# Tuning a minibinder against the ribonuclease VapC

The target was VapC from Verrucomicrobiota, a member of a ribonuclease family best known from bacterial toxin–antitoxin systems.

Target sequence: MSKDLLLDTSVVIGHLRGSIDVLALANHQEELFLPLVALGELYKGALASNRPEHNRREIDDFLLIAGLLHPDSATADAYAYISVQLKCKGVPIPENDIWIAAVALECNMPLATRDAHFRKVDGLELIFW

Starting binder, 63 residues: HLTPEQRREAALLRREEQEALEDVRAKVASRAEDGYSEPERAKLLKAAEDHVRRRTRRAIARL

Computed backbone of the complex, before any changes:
């Protein structure tokens, strides 16, 4: 059985710029999800861009083809675990990436990413696009 | 073969699907006012409708 996929910010940016096609890369049976913190990063990028309204509209159109995941207390438990493990190993990653990894672990969902630093998180199933 | 309860749940899911399809169609139609070409709107609409239908199909399969 195919698993649903969690997408990080780098993958969605690649899709919106046309450098990857998430619909072509994903199995037809897979559901695509975007964590809330990645949406926040996308909206921040749109606000800072040369075409804020256009870029916001493309992000909102992407939400027509993917589900949005909200964190909860189980996500917070996973975040705390990952944060302590990374600190103990001395291999920090950006805070938002810890939250993205927490959603992936909590939901038992592969993470599609273009960023190799997610390899630092134990137990994370990664797909590099 | 679905139980009566499963049939009620499937009917609810189909109703939610129809509402979501109507919302998607309205939103994509409005993109003409934002300068989207007909081919751009058609591609977005197909992908959005496929997403809604896939979500519903998966929910019904779990009954």
């Amino acid at each position: 059985m195919s698993k649903d996929l969690l997408l990080d910010t780098s993958v969605v940016i690649g899709h919106l710029r046309g450098s990857i096609d998430v619909l072509a890369l994903a199995n037809h049976q897979e559901e695509l999800f975007l964590p809330l913190v990645a949406l926040g990063e996308l909206y921040k990028g749109a606000l800072a861009s040369n075409r804020p309204e256009h870029n916001r509209r493309e992000i909102d159109d992407f939400l027509l083809i993917a589900g949005l995941l909200h964190p909860d207390s189980a996500t917070a438990d996973a975040y705390a675990y990952i944060s302590v493990q990374l600190k103990c190993k001395g291999v920090p990653i950006p805070e938002n990436d810890i939250w993205i990894a927490a959603v992936a672990l909590e939901c038992n969902m592969p993470l599609a990413t273009r960023d190799a630093h997610f390899r630092k998180v134990d137990g994370l199933e990664l797909i590099f696009w | 073969h679905l139980t009566p309860e499963q049939r009620r749940e499937a009917a609810l899911l189909r109703r939610e699907e129809q509402e979501a399809l109507e919302d998607v169609r309205a939103k994509v139609a409005s993109r003409a006012e934002d300068g989207y070409s007909e081919p751009e709107r058609a591609k977005l609409l197909k992908a959005a409708e496929d997403h809604v239908r896939r979500r519903t199909r998966r929910a019904i399969a779990r009954l």

The site combined a helical stretch of the target (R57, D61, L64 and I65) with nearby loop residues, including D4, Q29, E30 and E31. The binder faced it with two helices and their connecting loop. Each trial was compared with the reference, the best design up to that point. All structures and outcomes here were model predictions, and experiments might show something different.

## 1. L44E

With L44E, the binder was predicted to grip the target less well. L44, on its second helix, had packed against target D61 and L64. The variant's placement was uncertain, but an acid probably suited neither the negative aspartate nor the greasy leucine.

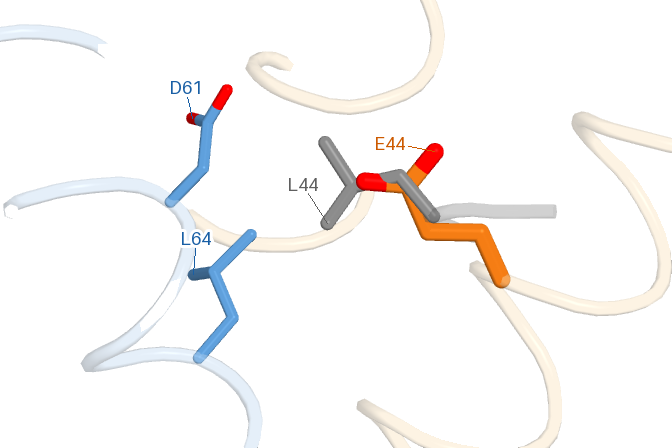
L44E beside target D61 and L64, with the old side chain gray, the new one orange and target residues blue. These views use one predicted model apiece and draw its polar contacts as dashes; the text follows the consensus of the predictions, so the two can differ.

## 2. L44P + R54N

Built into the reference, L44P + R54N loosened predicted binding and left no reliable pose. Binder R54 had touched target Q29, hydrogen-bonded to the E30 backbone and formed a salt bridge with E31. Asparagine is shorter and uncharged, while proline disrupts helices, so either could have been responsible.

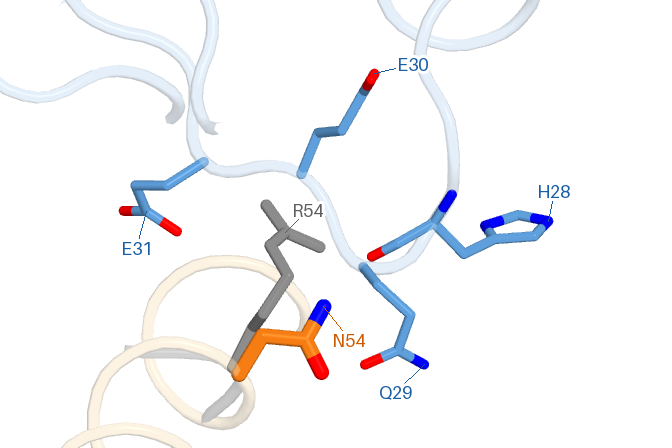
R54N, overlaid on the earlier pose, near target H28, Q29, E30 and E31.

## 3. Y36W

The Y36W variant underperformed the reference in modelled binding. From the binder's loop, Y36 had rested on target R57 and D61 and hydrogen-bonded to D61. No clear arrangement emerged for tryptophan, which is bulkier and lacks the hydroxyl that likely made that bond.

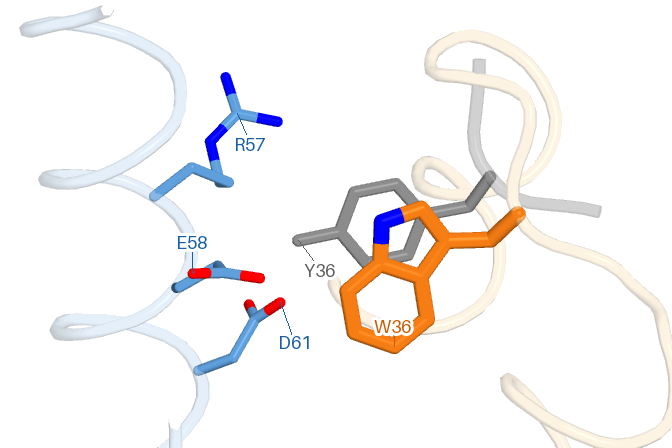
Y36W with target R57, E58 and D61.

## 4. H51R

With H51R, the computed grip was about the same, and the reference stayed. Histidine had packed against target L64, I65 and A66, hydrogen-bonding to E31 and the I65 backbone. Arginine gave up L64 and the backbone bond but formed a salt bridge with E31, perhaps an even trade. Elsewhere, binder A47 gained contact with target L23, while K27 lost target L64 and Y36 lost target R57.

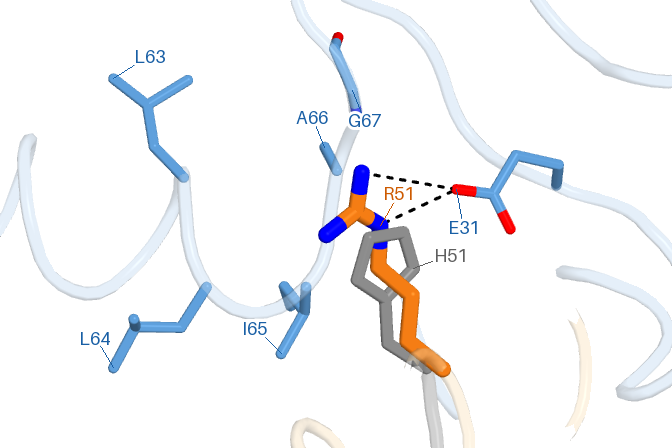
H51R among target E31, L63, L64, I65, A66 and G67.

## 5. A47V

Introducing A47V weakened predicted binding. Binder A47, on the second helix, had only grazed target L23 and I65. Valine might have filled a hydrophobic gap, yet the model could not place the variant with confidence, suggesting little room for branching.

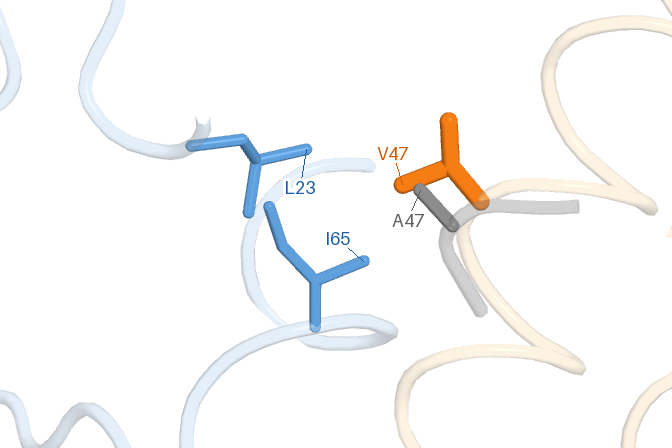
A47V next to target L23 and I65.

## 6. D34A

The binder carrying D34A matched the reference in modelled binding and was not kept. Alanine, on the first helix, lay against target R57 as aspartate had, so the charge seemed dispensable. Binder K27 lost contact with target L64, and H51 lost its bond to the target's I65 backbone.

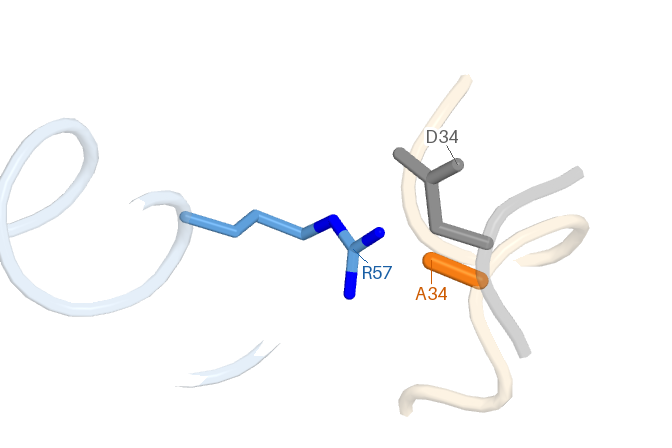
D34A beside target R57.

## 7. H51I

With H51I, the expected grip was poorer and the pose uncertain. Isoleucine could in principle pack against target L64 and I65, but its side chain cannot hydrogen-bond. Since arginine had been tolerated, a polar group able to reach target E31 probably mattered.

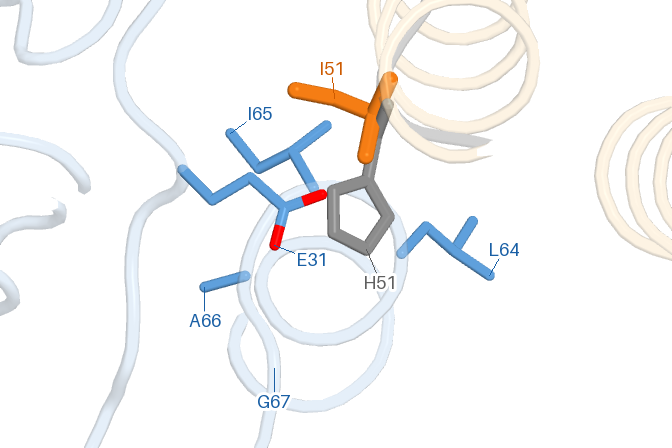
H51I with target E31, L64, I65, A66 and G67.

## 8. L44Q + R58P

Together, L44Q + R58P loosened computed binding, with no dependable placement. Binder R58 had formed a salt bridge with target D4 and bonded to the Q29 backbone. Proline could offer neither and might bend the second helix, while glutamine made position 44 polar. Their effects could not be separated.

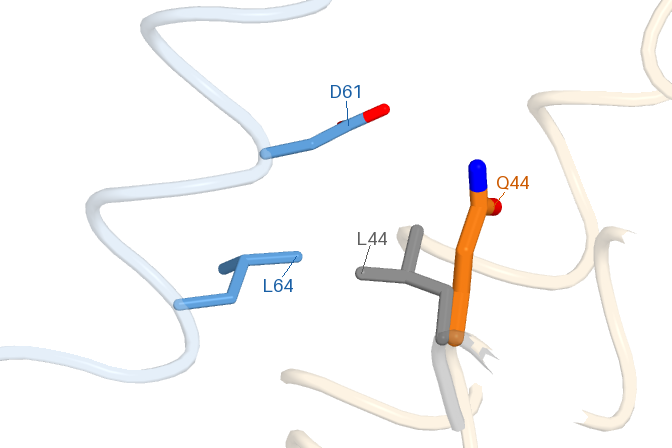
L44Q, superimposed on the earlier pose, near target D61 and L64.

## 9. R31E

The R31E variant fell short of the reference in predicted binding. R31, on the binder's first helix, had formed a salt bridge with target D61 despite sitting against the like-charged target R57. The new geometry was unresolved, but repelling D61 plausibly cost more than attracting R57 could repay.

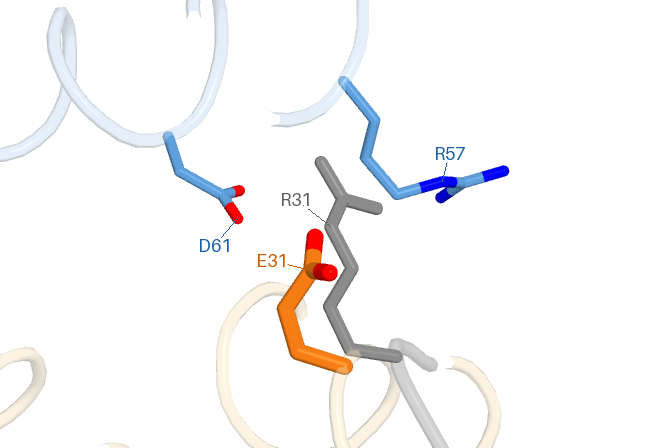
R31E with target R57 and D61.

## 10. A47T

With A47T, the modelled grip worsened, and no convincing pose appeared. Threonine branches like valine and would also bring a hydroxyl toward the target's nonpolar L23 and I65. The shared shape may have been the problem.

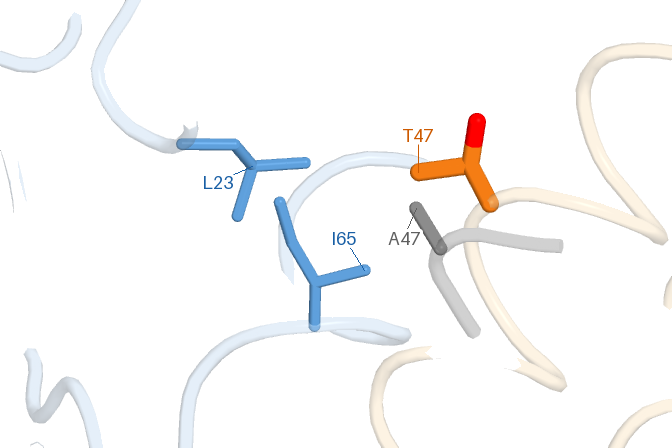
A47T near target L23 and I65.

## 11. R57K

Swapping in R57K on the binder preserved predicted binding, and the reference was retained. Neither arginine nor lysine at this second-helix position touched the target consistently, which fitted the neutral result.

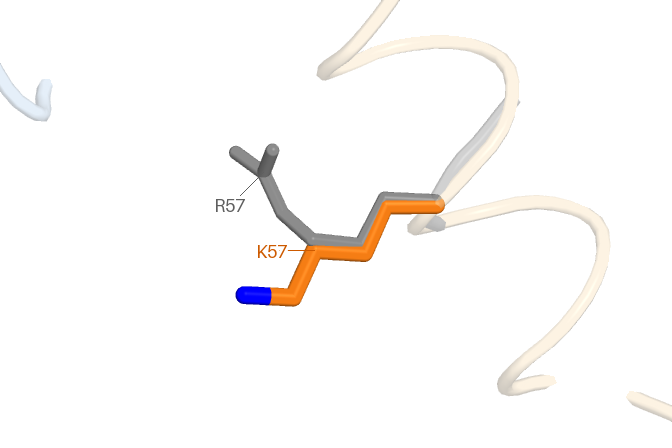
R57K, with the old binder laid onto the new pose and no target residue close enough to draw.

## 12. K27E + A48L

The binder with K27E + A48L trailed the reference in computed binding. K27 and A48 had both packed against target L64, one from each helix. With the pose in doubt, either crowding by leucine or a new acid near an acidic surface could have explained the loss.

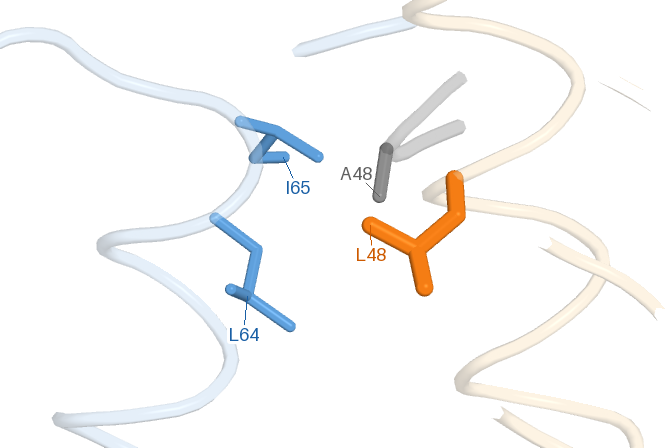
A48L beside target L64 and I65.

## 13. R54K

With R54K, the binder was predicted to grip better, and it became the reference. Lysine dropped arginine's salt bridge to target E31, kept the Q29 contact and E30 backbone bond, and added a bond to the H28 backbone. Its compact charged tip may have fitted the loop's carbonyls better. Binder H51 now packed against target E31 instead of hydrogen-bonding to it.

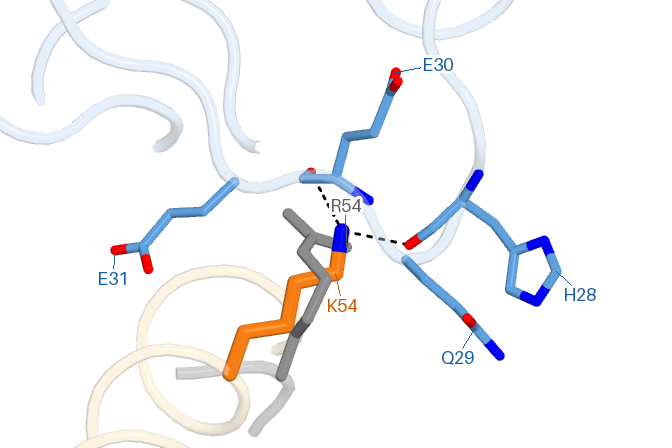
R54K with target H28, Q29, E30 and E31.

## 14. L44T + A48P

Added to the new reference, L44T + A48P sharply loosened predicted binding and left the placement unclear. Binder L44 had been touching target D61, and A48 target L64. Shortening one and putting a helix-breaking proline at the other could each have undermined that packing.

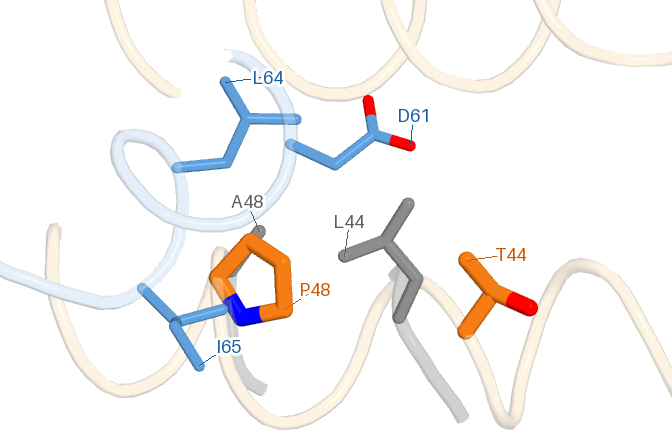
L44T + A48P, laid onto the earlier pose, with target D61, L64 and I65.

## 15. A47I

The A47I variant fell far below the reference in modelled binding, without a trustworthy pose. In this reference, binder A47 already packed against target I65, so a larger branched side chain may have pushed the helix away.

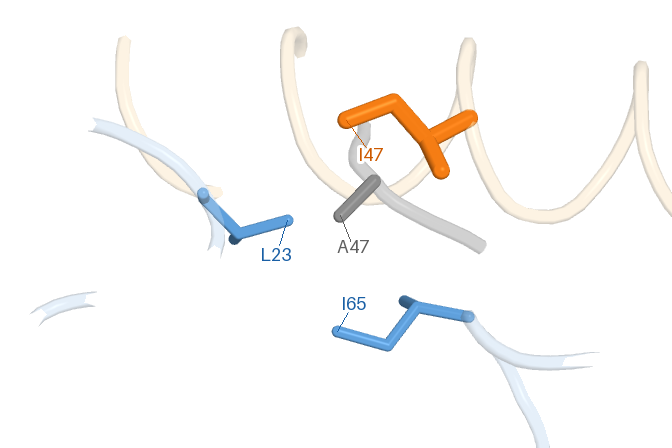
A47I alongside target L23 and I65.

## 16. A47Y

With A47Y, the computed grip was weaker and the docking ambiguous. Every replacement tried for this alanine was larger, and all fared worse, suggesting limited space by target I65. Size alone did not explain why tyrosine cost less than isoleucine.

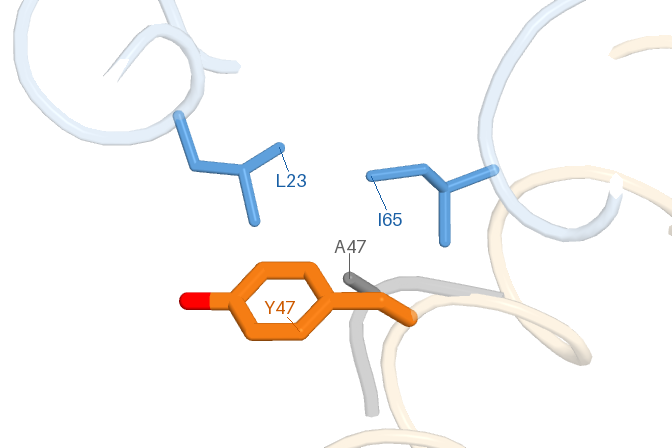
A47Y facing target L23 and I65.

## 17. E40R + K43Y

Combining E40R + K43Y greatly tightened predicted binding, and both were carried forward. On the binder's second helix, E40 had made no lasting contact, whereas arginine formed a salt bridge with target E58. Tyrosine surrendered K43's salt bridge to target D21 and only brushed D21 and L23. The new charge pair was a plausible cause, but neither mutation was tested alone.

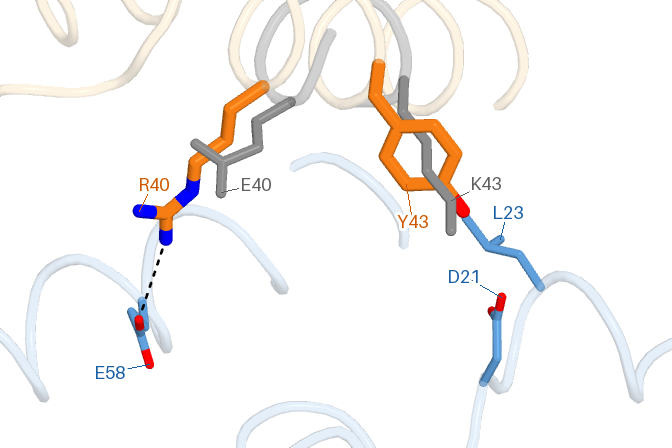
E40R + K43Y with target D21, L23 and E58.

## 18. R58N

The binder carrying R58N outperformed the reference in predicted binding, and the mutation was kept. Asparagine exchanged arginine's links to target D4 and the Q29 backbone for a hydrogen bond to target E31. A shorter side chain may have sat more comfortably against the loop, though the contacts alone did not explain the gain.

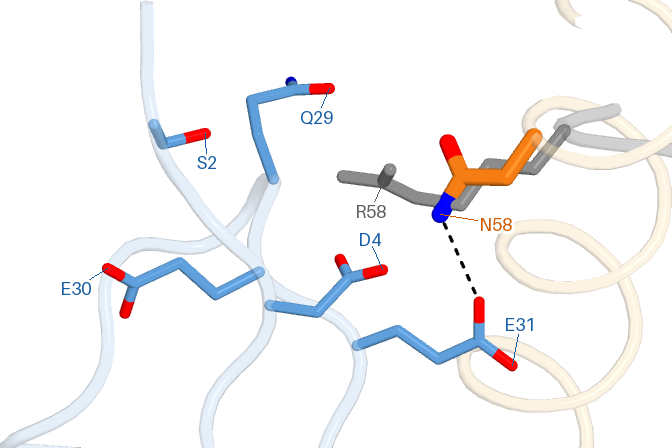
R58N near target S2, D4, Q29, E30 and E31.

## What this target wanted from a binder

The best design carried E40R + K43Y + R54K + R58N. It was predicted to bind far better than the start, with a confidently modelled interface.

Final binder: HLTPEQRREAALLRREEQEALEDVRAKVASRAEDGYSEPRRAYLLKAAEDHVRKRTRNAIARL

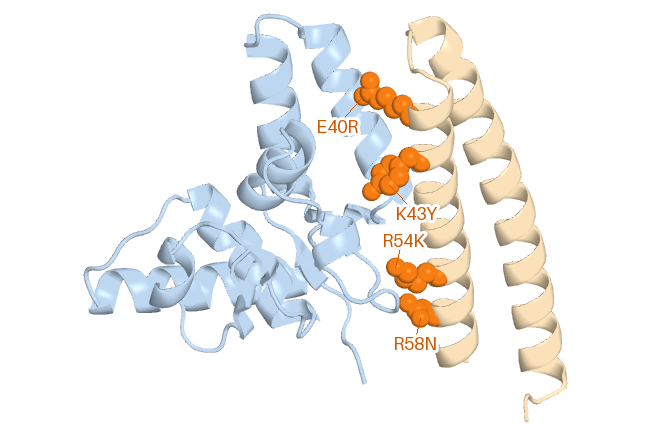
The final complex, with the target pale blue, the binder pale orange and side chains that differ from the start as orange spheres.

At the center, the predictions favored snug packing by binder L44 and A48 against target L64, with K27 alongside and a small alanine at 47. Binder position 51 preferred a polar side chain that could also pack against target I65, either histidine or arginine.

Around that center, they favored binder R31 and Y36 engaging target D61. They also favored, as a pair, binder R40 reaching target E58 and Y43, which finally rested on target L23. Along the target's H28–E31 loop, binder K54 bonding to the backbone and N58 bonding to E31 each beat arginine, despite giving up a salt bridge.

The predictions argued against acids at binder positions 31 and 44, tryptophan at 36, isoleucine at 51 and larger residues at 47. Prolines in the second helix also looked risky, although they were only tried alongside other mutations.